# Fitting a minibinder to the face of an Ig domain

The surface this binder covers is a patch of beta strands and neighboring loops, where leucine, valine, methionine and aromatic side chains sit among small alanines, serines and threonines. It belongs to an Ig domain-containing protein from the Rhizobium/Agrobacterium group. The binder is a helical protein of 90 residues.

Target sequence: MTPFAVTYGGNRFAWSTRESVLVMPDVAGGSGRYVYALATATPLPAGLSFNSATGVFSGHVQVAGDFQFSILVWDSATGAMTTAVARIVVVK

Starting binder: MSREEAITILAGPLGGFLKIDKGGKISEKDAREFRERYRDDIRRIARVFSRKEMENVFENAFRYSPPDFRRKLERFAKLFFEIFDEVLSE

The predicted pose of the binder on its target:
């Protein structure tokens, strides 16, 4: 049985406050029908948005920081759950 | 235990809830079995996140979720916090 796995490791390491970010998940296994739930106690930095249908973080992040976000991922066809962490480093 | 590890633990109760949440309602039997199965996991989460922090986790999840999934998360949150508040009062 191939495990269902999600990672954000295929993205750029760092982004500038002068550019828009695009941070995307890579998925192995599963049905291809995923729902992503952002599971973080801290708010997203100003300018950053998250799409729970695609797992994509996007936008123009207006402050420098080293941000980590936990994501719960549900395969709605099989009922399987997994977790992933997205690290987004923004520099001036 | 880290906050990231606590969120990994949260995957269990959420996955369990999604399996029993049929058309927006769960049976009394399923609710009882859910509480028994996941109470220890929710206690472990409560040692890492305050109630306010956990409210913020759900609010952020709601904010970015499409309406149908948001409704499932809202129902999960209701049951989750019933148990969370019980374990906080121990």
């Amino acid at each position: 049985m191939t495990p269902f796995a999600v990672t954000y490791g295929g993205n750029r390491f760092a982004w500038s406050t002068r550019e828009s970010v695009l941070v995307m998940p890579d998925v192995a296994g599963g049905s291809g029908r995923y729902v992503y739930a952002l599971a973080t106690a801290t708010p997203l930095p100003a300018g950053l948005s998250f799409n729970s249908a695609t797992g994509v973080f996007s936008g123009h992040v207006q402050v420098a920081g080293d941000f980590q976000f936990s994501i719960l991922v549900w395969d709605s066809a099989t009922g399987a759950m997994t977790t992933a962490v997205a690290r987004i480093v923004v520099v001036k | 235990m880290s906050r990231e590890e606590a969120i990994t633990i949260l995957a269990g109760p959420l996955g369990g809830f999604l399996k029993i949440d049929k058309g927006g309602k769960i049976s009394e039997k399923d609710a009882r079995e859910f509480r028994e199965r996941y109470r220890d996991d929710i206690r472990r989460i409560a040692r890492v996140f305050s109630r306010k922090e956990m409210e913020n986790v759900f609010e952020n999840a709601f904010r970015y979720s499409p309406p149908d999934f948001r409704r499932k998360l809202e129902r999960f949150a209701k049951l989750f916090f019933e148990i969370f508040d019980e374990v906080l009062s121990e």

All structures and binding outcomes here are computed, not measured. Each variant changes the best binder so far, called the parent sequence, and is compared with it. Target residues are always marked as such; all others are the binder's.

## Helix 1, helix 3 and the loops

Is binding impaired by valine in place of Leu14 and leucine in place of Tyr64?

Result: Yes, it is predicted to be impaired. In the parent sequence, the loop residue Tyr64 rests on target Leu38, Leu44 and Phe50, and its backbone hydrogen-bonds to target Ser52. The variant docks differently, with Leu64 on target Thr78 and Ala80, while position 14 in helix 1 moves from target Met81 to Leu72. The original pair may help set the binder's orientation.

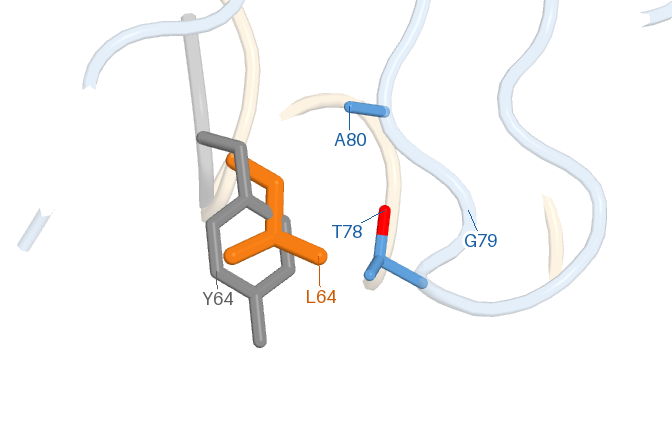
Leucine in place of Tyr64 near target Thr78 and Ala80, with the old side chain gray, the new one orange and target residues blue. Throughout, dashed lines are the polar contacts of just the one model drawn; the description keeps to bonds found in a majority of the models.

How would binding shift with tryptophan in place of Gly15 and tyrosine in place of Val57?

Result: It is predicted to weaken greatly. Gly15 grazes target Met81, and Val57 in helix 3 sits against target Ala39, Thr40 and Ala41. The variant has no reliable pose, perhaps because large rings do not fit.

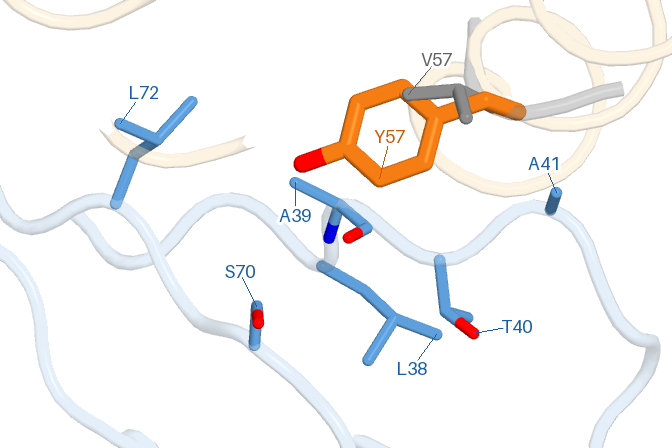
Overlay of tyrosine in place of Val57, near target Ala39, Thr40 and Ala41.

What is the expected outcome of arginine in place of Lys19 and isoleucine in place of Val57?

Result: Binding is expected to stay about the same. Arg19 hydrogen-bonds to the backbone of target Gly79, which lysine only brushes, and Ile57 keeps valine's contacts. The extra bond brings no evident gain, so neither change is kept.

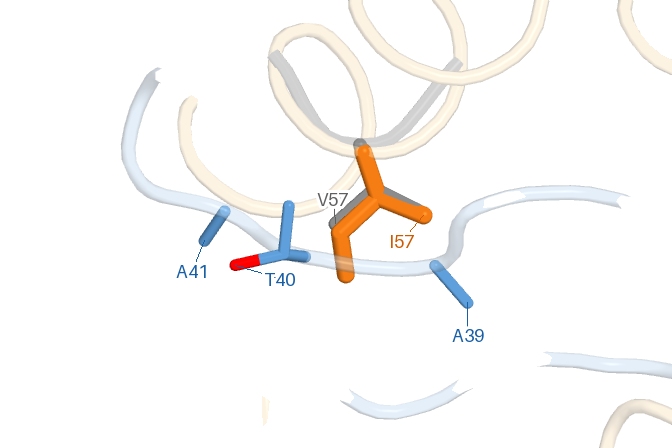
Isoleucine in place of Val57, beside target Ala39, Thr40 and Ala41.

Would methionine in place of Leu14, leucine in place of Phe49, tryptophan in place of Glu53 and alanine in place of Asn60 make binding worse or better?

Result: Worse, as modelled. Alanine cannot make Asn60's hydrogen bonds to the backbone of target Thr40 and Thr42. The pose shifts: position 49 leaves target Ala41, and position 14 trades target Met81 for Gly79. Trp53 settles on target Ala39 through Ala41, apparently without making up the loss.

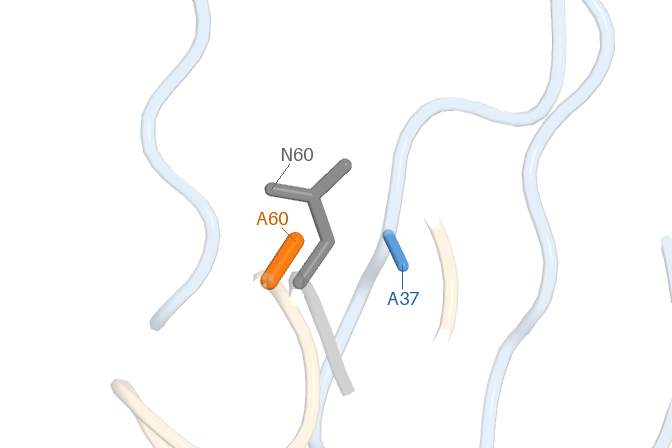
Overlay of alanine in place of Asn60, near target Ala37.

With leucine in place of Ile7, isoleucine in place of Leu14, arginine in place of Ala61 and glutamine in place of Phe69, is the binder stronger or weaker?

Result: Much weaker in the prediction, with no dependable placement. In the parent sequence, Ile7 meets target Ala39, Ser70 and Leu72, while Phe69 in helix 4 covers target Val35 and Trp74. Losing that ring, or crowding target Leu38 with arginine, could each contribute.

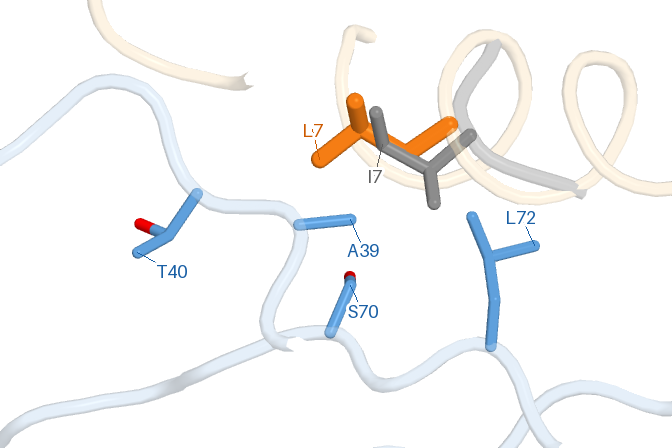
Overlay of leucine in place of Ile7, near target Ala39, Ser70 and Leu72.

Does binding suffer with leucine in place of Ile7, arginine in place of Ala11, glutamate in place of Ala61 and valine in place of Phe69?

Result: Yes, predicted binding suffers badly. Ala11 lies against target Met81, and Ala61 skims target Leu38. Long, charged side chains probably suit these nonpolar spots poorly, though the new pose is too uncertain to tell.

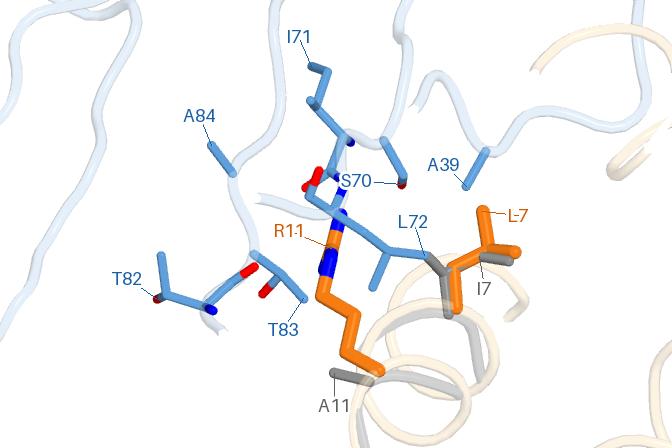
Overlay of arginine in place of Ala11 and leucine in place of Ile7, near target Ser70, Leu72 and Thr83.

How would binding move with phenylalanine in place of Leu10, glutamine in place of Gly15, arginine in place of Asn56 and isoleucine in place of Val57?

Result: It is predicted to hold about level. Gln15 hydrogen-bonds to the backbone of target Gly79 and lies along target Ala80 and Met81, while the other changed positions keep their partners. Elsewhere, Glu53 gains target Ala41 and Ile7 loses target Leu72. Gains and losses may cancel, and the parent sequence stands.

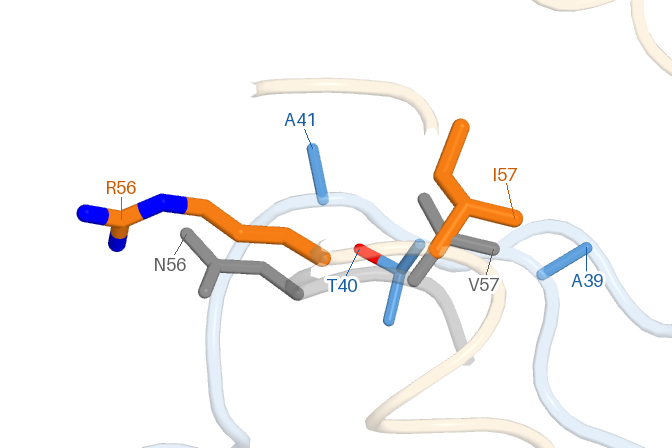
Isoleucine in place of Val57 and arginine in place of Asn56, beside target Ala39, Thr40 and Ala41.

What should we expect from arginine in place of Ile7 and glutamine in place of Asn60?

Result: Sharply diminished predicted binding, with no clear pose. Arginine would bring charge beside target Ala39 and Leu72. Glutamine keeps asparagine's amide, but its extra carbon may misalign the hydrogen bonds to the target backbone.

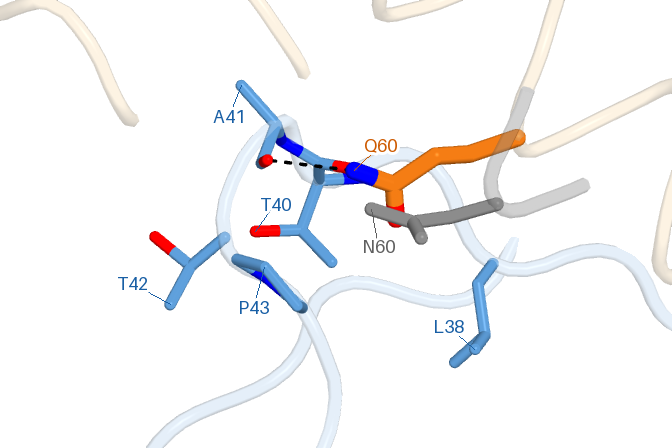
Glutamine in place of Asn60, near target Thr40 and Thr42.

## Around the target's methionine, tryptophan and loops

Would valine in place of Ala11, isoleucine in place of Leu14, glutamate in place of Phe49 and tyrosine in place of Phe69 make binding worse or better?

Result: Far worse, by prediction, and the docking is uncertain. Beta-branched residues at 11 and 14 may fit target Met81 poorly. The other changes add polarity where phenylalanines meet target Ala41, Val35 and Trp74.

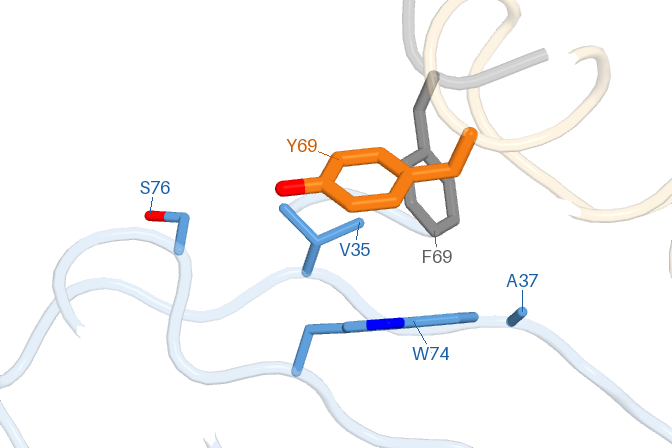
Tyrosine in place of Phe69, near target Val35 and Trp74.

With histidine in place of Leu14 and proline in place of Leu18, would you call the binder stronger or weaker?

Result: Much weaker, as computed, with no trustworthy pose. The two leucines cover target Met81 and Trp74. Histidine is more polar, and proline, lacking a backbone amide hydrogen, may disrupt helix 1.

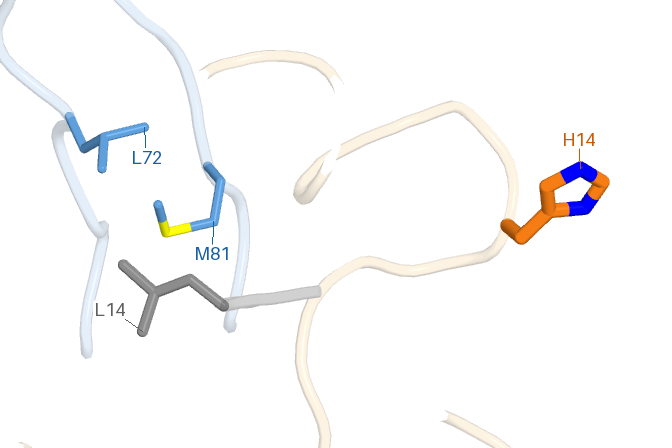
Overlay of histidine in place of Leu14, near target Leu72 and Met81.

Is binding impaired by valine in place of each of Ile7, Ala11 and Leu18, plus lysine in place of Tyr64?

Result: Yes, the predicted impairment is severe, and no convincing complex emerges. The valines reshape helix 1's contact face, while lysine puts a charge where a ring meets target Leu38, Leu44 and Phe50. Either could be costly.

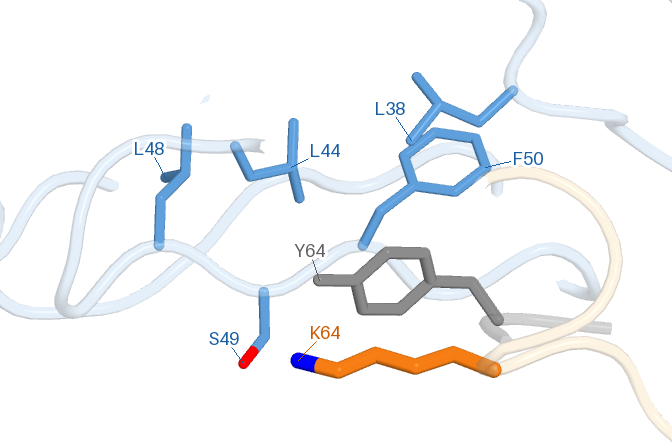
Overlay of lysine in place of Tyr64, near target Leu38, Leu44 and Phe50.

How would binding shift with tryptophan in place of Asn60 and arginine in place of Ser65?

Result: It is predicted to drop steeply, leaving the pose unresolved. Ser65 only brushes target Ser52, so exchanging Asn60's hydrogen-bonding amide for a bulky ring seems the likelier cause, though the changes are not tested separately.

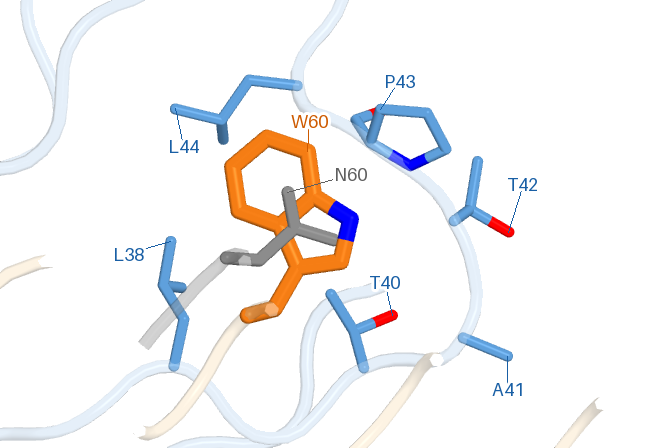
Tryptophan in place of Asn60, near target Thr40, Thr42 and Pro43.

What is the expected outcome of arginine in place of Leu14 and leucine in place of Phe69?

Result: Greatly diminished binding is expected. There is no reliable pose to inspect, but charge beside target Met81 and less coverage of target Val35 and Trp74 are both plausible costs.

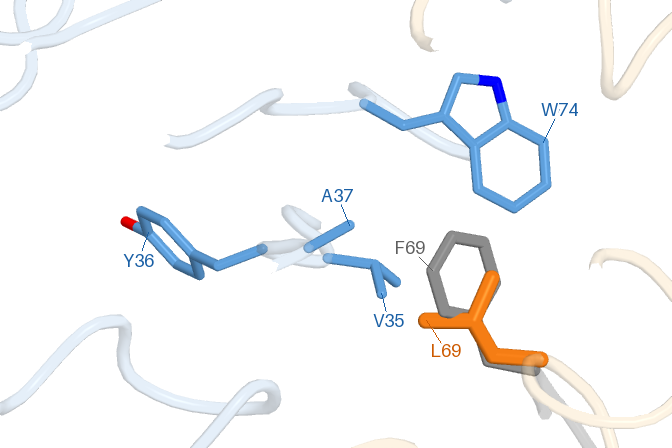
Overlay of leucine in place of Phe69, near target Val35 and Trp74.

Would tyrosine in place of Leu14 and phenylalanine in place of Tyr64 make binding worse or better?

Result: Worse, in the model. Tyr14 keeps target Met81, adds target Trp74 and hydrogen-bonds to the backbone of target Gly79. But the binder shifts, and Phe64 leaves tyrosine's hydrophobic patch for target Ser52 and Ala53. Ile7, Ala11 and Leu18 also lose contacts, suggesting that a local gain can cost the overall fit.

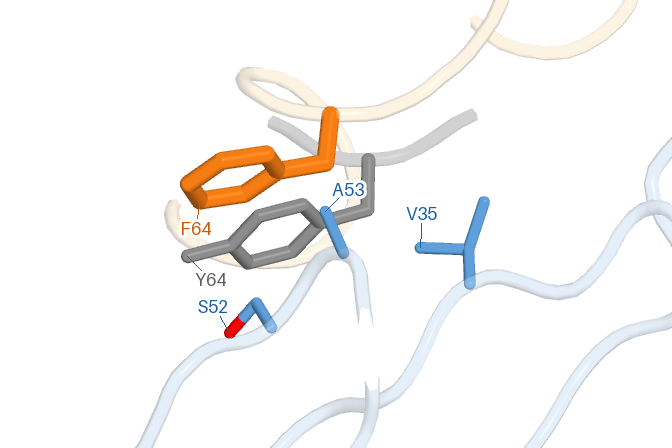
Overlay of phenylalanine in place of Tyr64, near target Ser52 and Ala53.

## Helix 1 along the strands

With isoleucine in place of Glu4 and aspartate in place of Thr8, is the binder stronger or weaker?

Result: Stronger, by prediction. The partners stay the same: position 4 rests on target Val85, and position 8 hydrogen-bonds to target Thr83. Isoleucine plausibly suits a valine neighbor better than charged glutamate does, but aspartate may also contribute. Both changes enter the parent sequence.

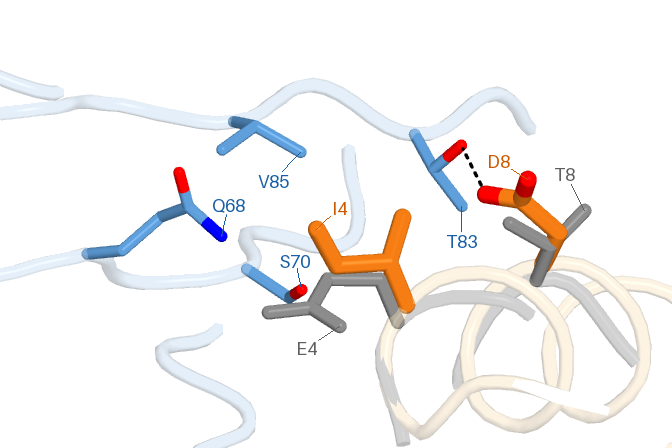
Isoleucine in place of Glu4 and aspartate in place of Thr8, near target Thr83 and Val85.

Is binding impaired by glutamate in place of Asp8, phenylalanine in place of Leu10, glutamine in place of Gly15 and arginine in place of Lys72?

Result: No, it is predicted to be enhanced. Gln15 leans on target Met81 and hydrogen-bonds to the backbone of target Gly79, while Phe10 keeps target Leu72. Positions 8 and 72 loosen their contacts with target Thr83 and Trp74. Phe10 and Gln15 also appear in an earlier neutral variant, so the contacts do not fully explain the gain. All four changes carry forward.

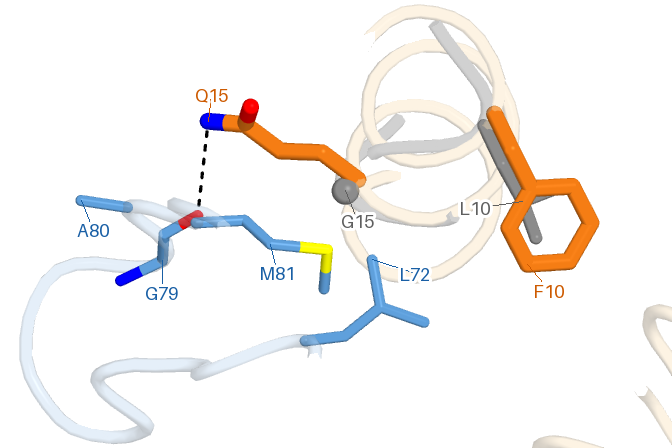
Glutamine in place of Gly15 and phenylalanine in place of Leu10, near target Leu72, Gly79 and Met81.

How would binding shift with leucine in place of Ile4 and arginine in place of Phe10?

Result: It is predicted to weaken greatly, with no settled pose. Leucine remains a nonpolar partner for target Val85, so charge beside target Leu72 is the more obvious suspect. Neither change is kept.

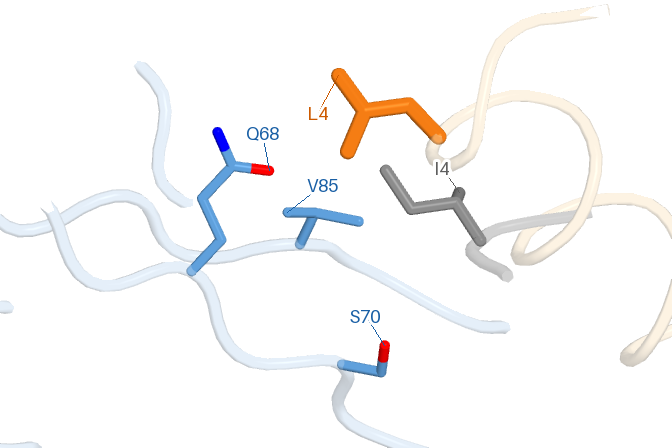
Leucine in place of Ile4, near target Gln68, Ser70 and Val85.

## Helix 3 and the following loop

What should we expect from isoleucine in place of Val57 and valine in place of Pro66?

Result: Improved predicted binding. Ile57 keeps valine's partners. Where proline only grazes the surface, Val66 nestles against target Val35, Ser52 and Ala53, and its backbone takes over from Tyr64's in hydrogen-bonding to target Ser52. Valine's backbone amide hydrogen, which proline lacks, may allow this, though Ile57 could share the credit for the gain. Phe69 adds target Tyr36 and Ala37, and Gln15's hydrogen bond moves to the backbone of target Met81. Both changes are kept.

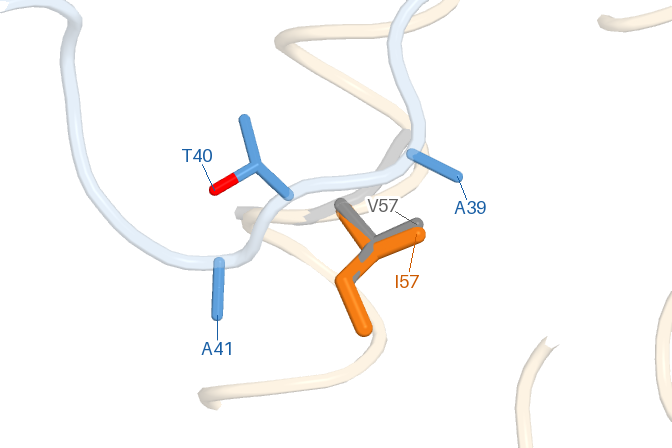
Isoleucine in place of Val57, beside target Ala39, Thr40 and Ala41.

## What this target wants

That variant is the best overall, predicted to bind far better than the start. It carries Ile4, Glu8, Phe10, Gln15, Ile57, Val66 and Arg72.

Final binder: MSRIEAIEIFAGPLQGFLKIDKGGKISEKDAREFRERYRDDIRRIARVFSRKEMENIFENAFRYSVPDFRRRLERFAKLFFEIFDEVLSE

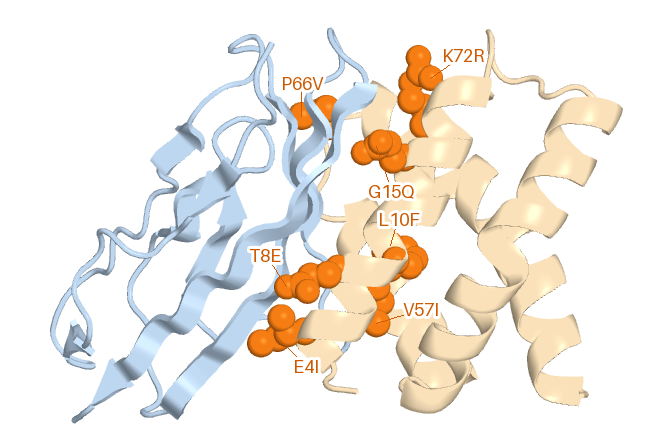
The whole final complex, with the target pale blue, the binder pale orange and side chains that differ from the start as orange spheres.

The predictions favor a nonpolar face on helix 1: Ile4 on target Val85, Ile7 on target Ala39 and Ser70, Phe10 on target Leu72, Ala11 and Leu14 on target Met81, and Leu18 on target Trp74. Elsewhere they favor branched nonpolar residues at 57 and 66, tyrosine at 64 on target Leu38, Leu44 and Phe50, and phenylalanine at 69 across target Val35 and Trp74. The amides of Gln15 and Asn60 add hydrogen bonds to the target backbone.

They disfavor charge at 7, 10, 11, 14, 61 and 64, proline at 18, large rings at 15 and 57 together, and replacing Asn60, Tyr64 or Phe69, even with similar residues. Because every variant combines changes, these preferences are inferences from the pattern as a whole.